User: The target is small ribosomal subunit protein bS16 from Heliobacterium modesticaldum.

Target sequence: MATRIRLKRLGMKKAPFYRVVVADSRSPRDGRFIEEIGYYNPTKEPAILQIDEEKAIKWLSSGAQPSDTVKALLNKAGILDKMAEKKAQA

Starting nanobody, numbered sequentially like the target: QVKLEESGGGLVQAGGSLRLSCAASGSISSILNMGWFRQAPGKEREFVADIFVGDGETYYADSVKGRFTIYRDNYKNTVYLQMNSLKPEDTAVYYCNAGDLSTMLNYWGQGTQVTVSS

In silico complex, binder last:
């Protein structure tokens, strides 16, 4: 049973606001999720990207699979570099 | 710089369909997403639809879900908005939008008018 990290749009808004969430791969995209680990808010200029580093590293280390979009966001936020640094020291 | 060129707007009767196109050019290698917003006279610009270029995931405003479809073609530099079952309240200027991950800035097209007559 696979765990995914994907975007979930915040509904009922006239603007695109996206949560970065961990969910079971079988859960609907707009359905229940296990944990929110950050968000991407493109309504600001510049856009705001915030990722909880500890939560992200925890889930990625346990095998959660980010979507290609989430991979790009994690890379922008420096999370992938942080994980590589942590592995080299372990 | 990203340049966005919209086309496909026009006048259509209620219940009809239109397809909008948005071609992106320039420094497009770090575009994260492309999408559509609209603005009716006297109203704020509102989100319509978005597509993320990495995984092709799409997102819609509730008011258009089930009627509008956003998609990219095989060449990846053009995004389309298929608008079906159009209503007079869909009348607006439709703007193409692109988010750039390297700068975290948004780019906008000039807009294309869609008018839905009853």
């Amino acid at each position: 049973m696979a765990t995914r990290i994907r975007l979930k749009r915040l509904g009922m808004k006239k603007a695109p606001f996206y949560r970065v969430v961990v969910a079971d791969s079988r859960s609907p995209r707009d359905g229940r999720f296990i944990e929110e680990i950050g968000y991407y808010n493109p309504t600001k200029e510049p856009a705001i990207l915030q990722i909880d580093e500890e939560k992200a590293i925890k889930w990625l280390s346990s095998g959660a699979q980010p979507s290609d979009t989430v991979k790009a966001l994690l890379n922008k936020a420096g999370i992938l570099d942080k994980m590589a640094e942590k592995k080299a020291q372990a | 710089q990203v340049k966005l060129e919209e086309s496909g707007g026009g006048l259509v009767q209620a219940g009809g369909s239109l397809r909008l196109s948005c071609a992106a050019s320039g420094s497009i290698s770090s575009i994260l997403n492309m999408g559509w917003f609209r603005q009716a006279p006297g109203k704020e610009r509102e989100f319509v639809a978005d597509i993320f270029v990495g995984d092709g995931e799409t997102y819609y405003a509730d008011s258009v879900k089930g009627r509008f479809t956003i998609y990219r073609d095989n060449y990846k530099n053009t995004v389309y908005l298929q608008m079906n079952s159009l209503k007079p309240e869909d009348t607006a200027v439709y703007y193409c939008n692109a988010g750039d991950l390297s700068t975290m800035l948004n780019y906008w097209g000039q807009g294309t008018q869609v008018t839905v007559s009853s």

Model: Every structure and binding effect described here comes from computed predictions of the complex, not from measurement.

User: What happens on changing the nanobody's leucine 101 to valine and leucine 105 to isoleucine?

Model: Both sit in CDR3. Leu101 rests against the target's helical Ala72 and Lys76, and Leu105 against its Glu45 and Pro46. Predicted binding is weaker, so the starting design remains the incumbent. Val101 keeps contact with Lys76 but loses Ala72 and a backbone hydrogen bond, while Ile105 only grazes Glu45. These beta-branched side chains may not reach as well as leucine, though their effects cannot be separated.

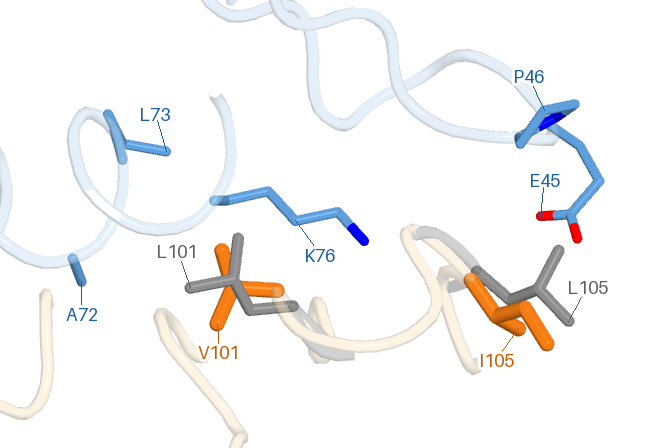
Leucine 101 to valine and leucine 105 to isoleucine near the target's Glu45, Pro46, Ala72 and Lys76, with old side chains gray, new ones orange and target residues blue. Throughout, dashed lines are the polar contacts of just the one model drawn; the text goes by what most predictions agree on, which may be fewer bonds.

User: What about glycine 99 to valine?

Model: This CDR3 glycine has no steady contact with the target. The modelled interaction gets stronger, and the mutant becomes the incumbent. Val99 lightly touches the target's Tyr40, Pro42 and Ala47. Around it, the binder's Asn33 gains a hydrogen bond to Tyr40, Met104 settles against that same ring, and Leu32 reaches the target's Leu73. Valine probably fills a small gap and steadies its neighbors.

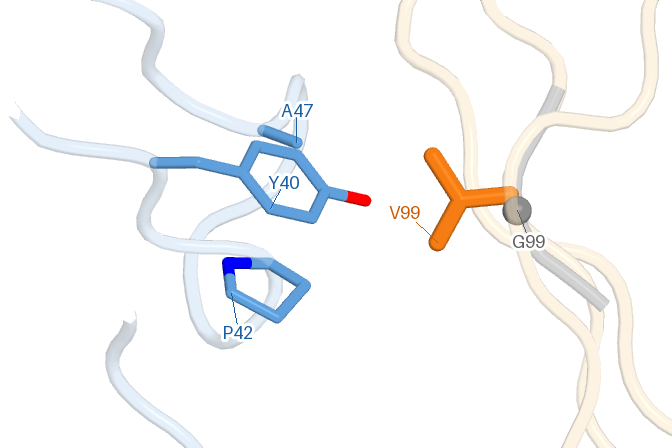
Glycine 99 to valine, with the target's Tyr40, Pro42 and Ala47.

User: And aspartate 50 to threonine with serine 102 to aspartate?

Model: Asp50 in CDR2 hydrogen-bonds to the target's Tyr18, and the backbone of Ser102 in CDR3 bonds to its Lys76. This mutant is inferior to the incumbent by the score. Thr50 only brushes Tyr18, while Asp102 keeps the backbone bond without adding a salt bridge. Losing the carboxylate's bond to the tyrosine is a plausible cost, but neither change is isolated.

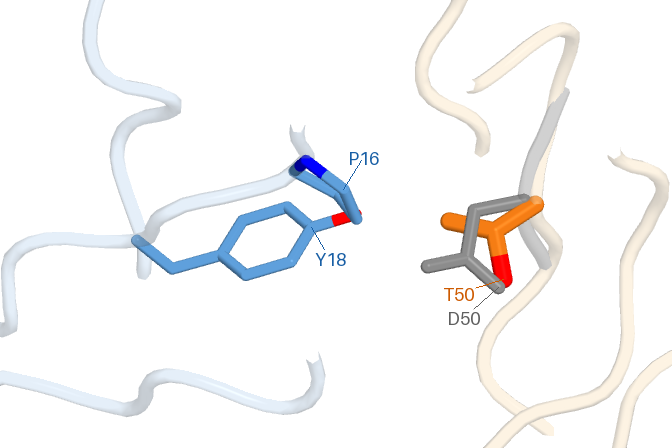
Aspartate 50 to threonine, with the target's Pro16 and Tyr18.

User: How does leucine 32 to histidine fare?

Model: Leu32, in CDR1, lies against the target's Tyr40 and Leu73. The change is predicted to be very harmful. Histidine hardly meets either residue, and more distant contacts go too, including the salt bridge from the binder's Glu57 to the target's Arg29. A flat, polar ring seems a poor fit for this hydrophobic patch.

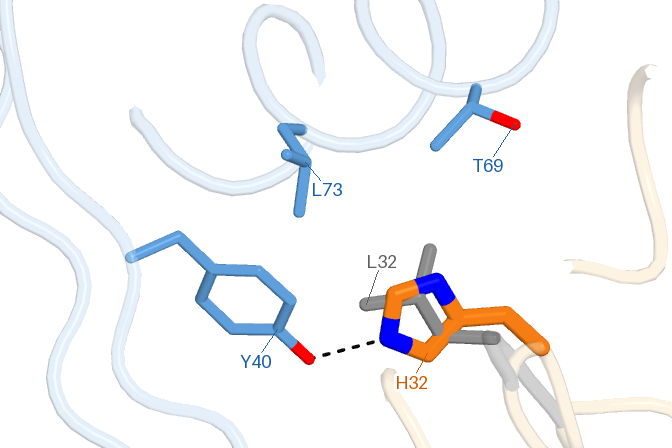
Leucine 32 to histidine, with the target's Tyr40, Thr69 and Leu73.

User: What does asparagine 106 to histidine do?

Model: Asn106 in CDR3 hydrogen-bonds to the target's Glu45 and to the backbone of Pro42 and Lys44, all in one loop. Predicted binding is about the same, and the incumbent stays. Histidine keeps the bonds to Pro42 and Lys44 and trades those with Glu45 for close contact with Pro42 and Glu45. The exchange appears to be even.

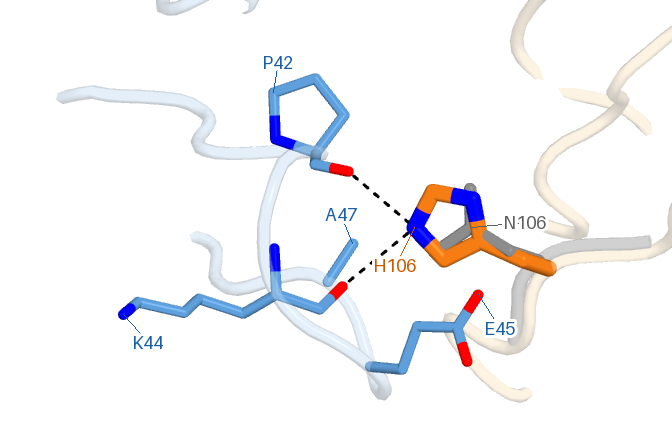
Asparagine 106 to histidine, with the target's Pro42, Lys44, Glu45 and Ala47.

User: And its neighbor, leucine 105 to arginine?

Model: In the incumbent, Leu105 leans on the target's Pro46. The change is predicted to be harmless, but brings no gain and is not kept. Arginine gives up Pro46 and forms a salt bridge with the target's Glu45. Such a pair may add little if water competes for both charges.

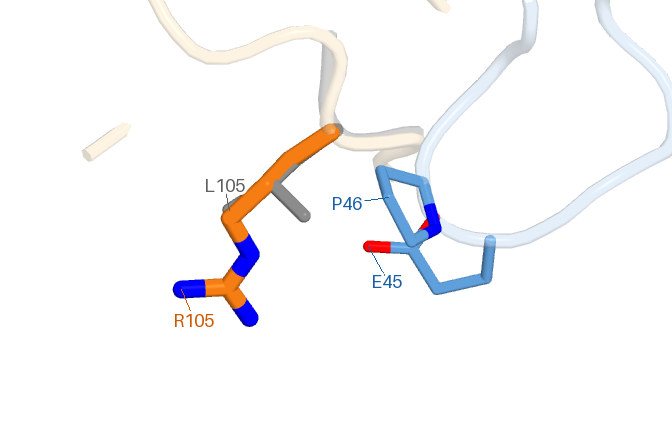
Leucine 105 to arginine, with the target's Glu45 and Pro46.

User: What about phenylalanine 52 to leucine with glutamate 57 to glutamine?

Model: In CDR2, Phe52 contacts the target's Leu7, Tyr18, Tyr40 and Thr69, while Glu57 pairs with its Arg29. This mutant is expected to be a much weaker binder. Leu52 loses both tyrosines. Gln57 offers Arg29 a neutral hydrogen bond in place of the salt bridge, and the binder's Thr58 and Tyr59 let go of that arginine. The lost aromatic contacts, the lost charge or both could be responsible.

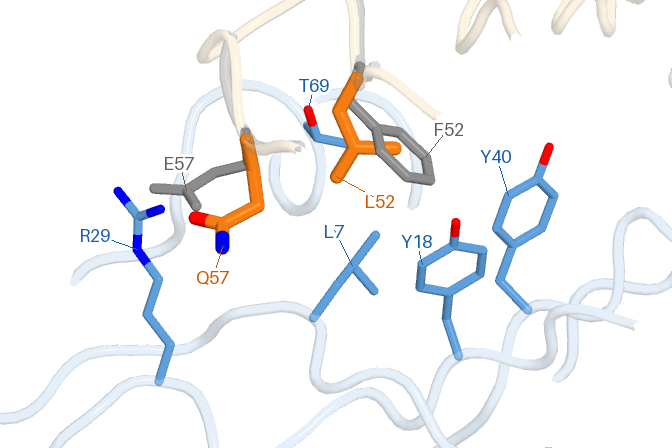
Phenylalanine 52 to leucine and glutamate 57 to glutamine, with the target's Leu7, Tyr18, Arg29, Tyr40 and Thr69.

User: Suppose we change leucine 32 to phenylalanine?

Model: That again replaces the leucine lying against the target's Tyr40 and Leu73. The modelled interaction gets far weaker. Phe32 contacts the target's Leu7, Tyr18, Tyr40 and Thr69, but the nanobody shifts, breaking hydrogen bonds from its Asn33 to Tyr40 and from its Phe47 backbone to the target's Lys14. With histidine also faring badly, the site seems to need leucine's shape as well as its hydrophobicity.

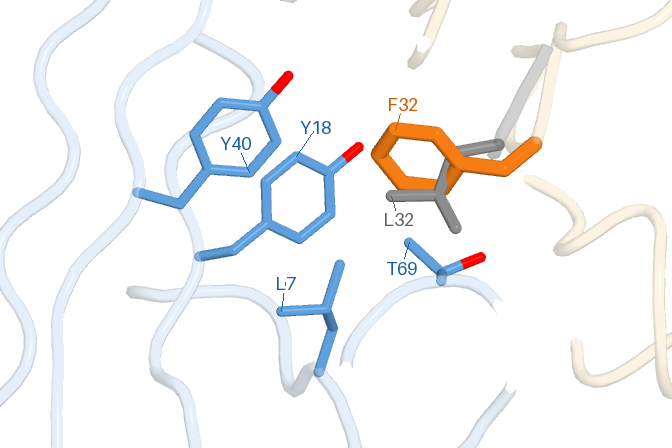
Leucine 32 to phenylalanine, with the old binder laid onto the new pose, beside the target's Leu7, Tyr18, Tyr40 and Thr69.

User: What of aspartate 55 to asparagine with valine 99 to phenylalanine?

Model: Asp55 in CDR2 hydrogen-bonds to the target's Ser67 and Thr69, and Val99 sits lightly by its Tyr40, Pro42 and Ala47. By the score, the mutant is far inferior. The prediction cannot place it reliably on the target, so there are no contacts to interpret. Phenylalanine might overfill the gap, or asparagine might accept hydrogen bonds less well, but both are guesses.

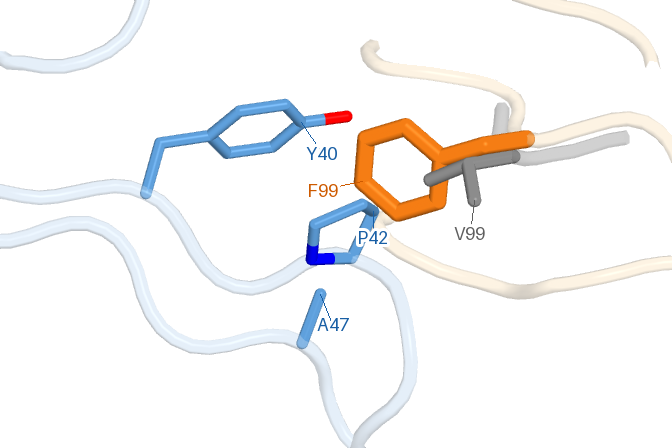
Valine 99 to phenylalanine, with the target's Tyr40, Pro42 and Ala47.

User: And glutamate 57 to histidine with leucine 101 to phenylalanine?

Model: Glu57 holds the salt bridge to the target's Arg29, and Leu101 lies along its Ala72 and Lys76. Predicted binding is much weaker. The nanobody moves, His57 meets Arg29 with a hydrogen bond but no charge pairing, and Phe101 merely skims Lys76. Either the missing charge or a bulky ring against the helix could unsettle the fit.

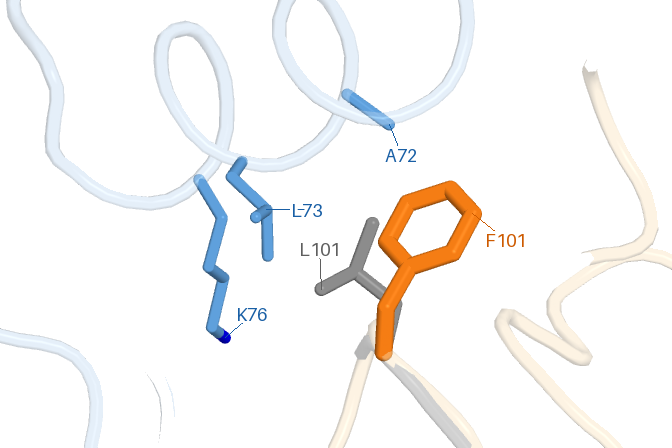
Leucine 101 to phenylalanine, with the target's Ala72, Leu73 and Lys76.

User: How about glycine 54 to alanine together with asparagine 106 to histidine?

Model: Gly54 in CDR2 just brushes the target's helical Asp68 and Thr69, while Asn106 bonds to its Pro42, Lys44 and Glu45. This mutant is expected to be a stronger binder and becomes the incumbent, carrying Val99, Ala54 and His106. Ala54 nestles against Asp68, and the binder's Asp55 regains a bond to the Thr69 backbone. His106 holds the same target loop as before. Since histidine alone made little difference, the alanine's added methyl probably supplies the gain, though the two may cooperate.

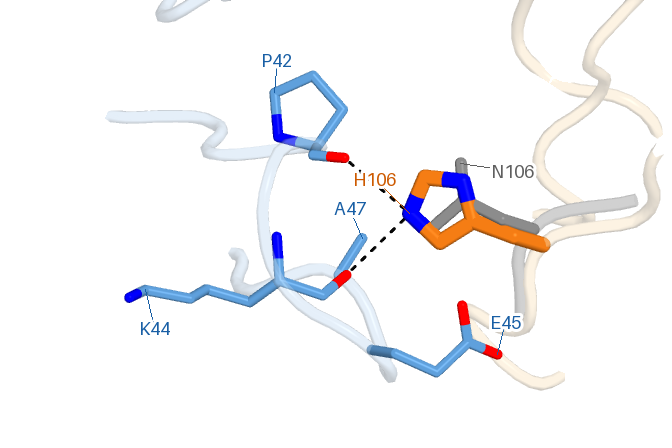
Asparagine 106 to histidine, with the target's Pro42, Lys44, Glu45 and Ala47.

User: What happens with aspartate 50 to proline and leucine 105 to valine?

Model: Asp50 bonds to the target's Tyr18, and Leu105 now only grazes its Glu45 and Pro46. The pair is predicted to be harmful. Pro50 touches Tyr18 without a hydrogen bond, and Val105 makes no lasting contact. In the binder's framework, Phe37 loses the target's Pro16, and Phe47 loses its Arg9 and Ala15. Proline may disturb this nearby surface, although valine could share the blame.

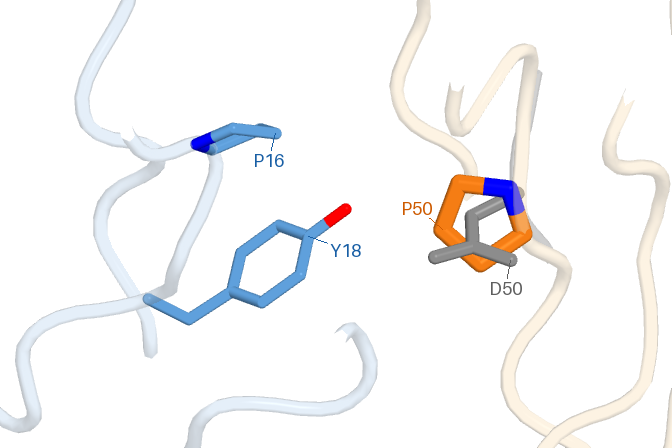
Aspartate 50 to proline, with the target's Pro16 and Tyr18.

User: And aspartate 50 to isoleucine with serine 102 to isoleucine?

Model: These replace the partner of the target's Tyr18 and a residue whose backbone bonds to its Lys76. The modelled interaction gets much weaker. Ile102 preserves the backbone bond, but Ile50 touches the target's Pro42 instead of Tyr18. Framework contacts rearrange, and the binder's Phe47 loses its backbone bond to the target's Lys14. All three replacements of Asp50 lose the Tyr18 bond, which suggests it helps align the interface, though each comes with a second change.

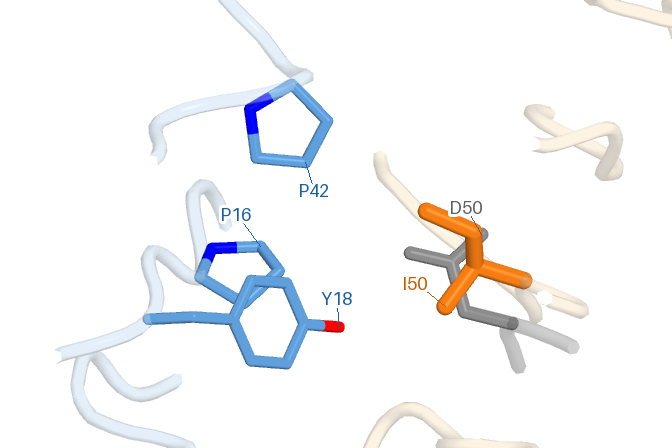
Aspartate 50 to isoleucine, with the target's Pro16, Tyr18 and Pro42.

User: What about aspartate 55 to glutamine with glutamate 57 to tryptophan?

Model: Asp55 bonds to the side chain and backbone of the target's Thr69, and Glu57 pairs with its Arg29. The result is far inferior by the score. Gln55 bonds to the target's Asp68 backbone instead, while Trp57 leaves Arg29 for its Arg6, Leu7, Ser67 and Thr69. The broader contact apparently cannot make up for losing two well-placed carboxylates.

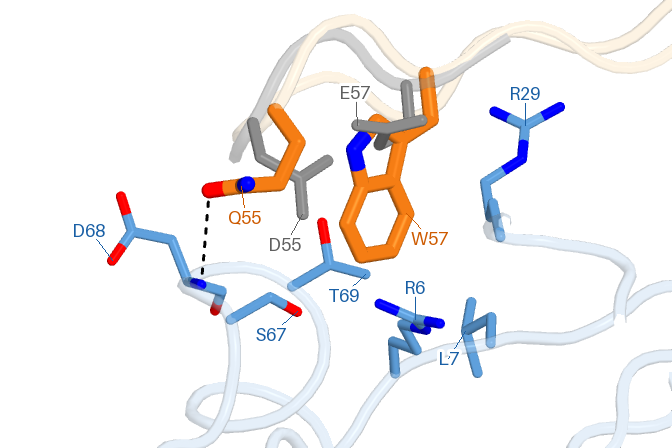
Aspartate 55 to glutamine and glutamate 57 to tryptophan, with the target's Arg6, Leu7, Arg29, Ser67, Asp68 and Thr69.

User: And leucine 32 to glutamate with leucine 105 to aspartate?

Model: Leu32 covers the target's Tyr40 and Leu73, and Leu105 skirts its Glu45 and Pro46. Predicted binding is far weaker, and no trustworthy arrangement of the complex emerges. Chemistry suggests that Glu32 would put a charge on a hydrophobic patch and Asp105 could repel Glu45, but there are no contacts to confirm either idea.

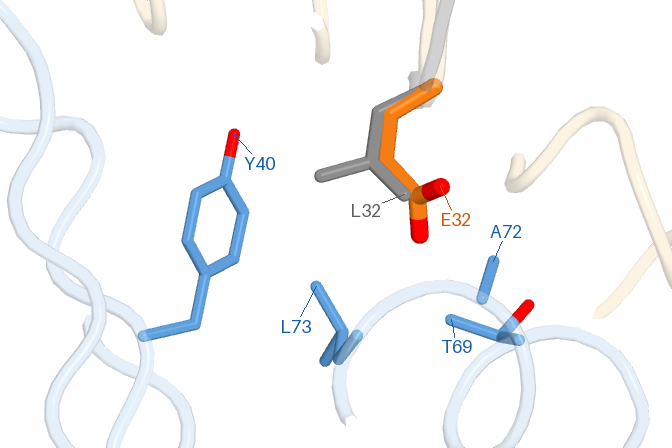
Leucine 32 to glutamate, with the mutant laid onto the earlier pose, beside the target's Tyr40, Thr69, Ala72 and Leu73.

User: What does leucine 105 to arginine do in the current incumbent?

Model: Here the leucine has only faint contact with the target's Glu45 and Pro46. The modelled interaction is essentially unchanged, so the incumbent stays. Arginine just brushes Glu45, without the earlier salt bridge. The similar outcome either way suggests that this charge pair contributes little.

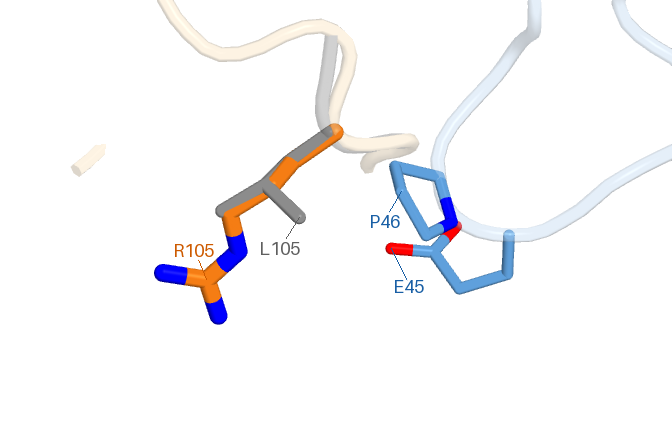
Leucine 105 to arginine, with the target's Glu45 and Pro46.

User: Which design is best overall?

Model: The incumbent with glycine 54 to alanine, glycine 99 to valine and asparagine 106 to histidine. It is expected to be a much stronger binder than the starting nanobody, and its interface is predicted with confidence.

Final sequence: QVKLEESGGGLVQAGGSLRLSCAASGSISSILNMGWFRQAPGKEREFVADIFVADGETYYADSVKGRFTIYRDNYKNTVYLQMNSLKPEDTAVYYCNAVDLSTMLHYWGQGTQVTVSS

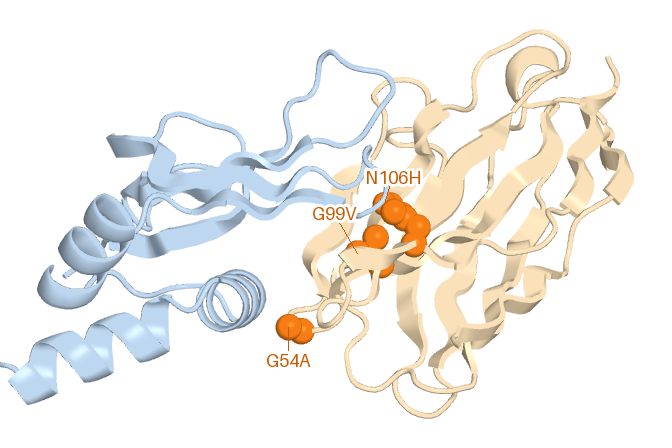
The final complex, with the target pale blue, the binder pale orange and the side chains that differ from the start as orange spheres.

User: What does this target want from a binder?

Model: The predictions favor hydrophobic side chains of the right size, flanked by well-placed acids. On the binder, Leu32 against the target's Tyr40 and Leu73 is the clearest requirement. Evidence from paired changes also supports an aromatic Phe52 by the target's Tyr18 and Tyr40, Leu101 along its helix, and carboxylates at 50, 55 and 57 facing its Tyr18, Thr69 and Arg29.

Gains come where glycine gives way to a small nonpolar side chain: valine at binder position 99 and probably alanine at 54. Position 106 accepts asparagine or histidine, both hydrogen-bond donors to the target's backbone, and 105 accepts leucine or arginine.

The predictions argue against rings at binder position 32 and, less directly, against charge there, bulky aromatics at 99 or 101, and removing the CDR2 acids.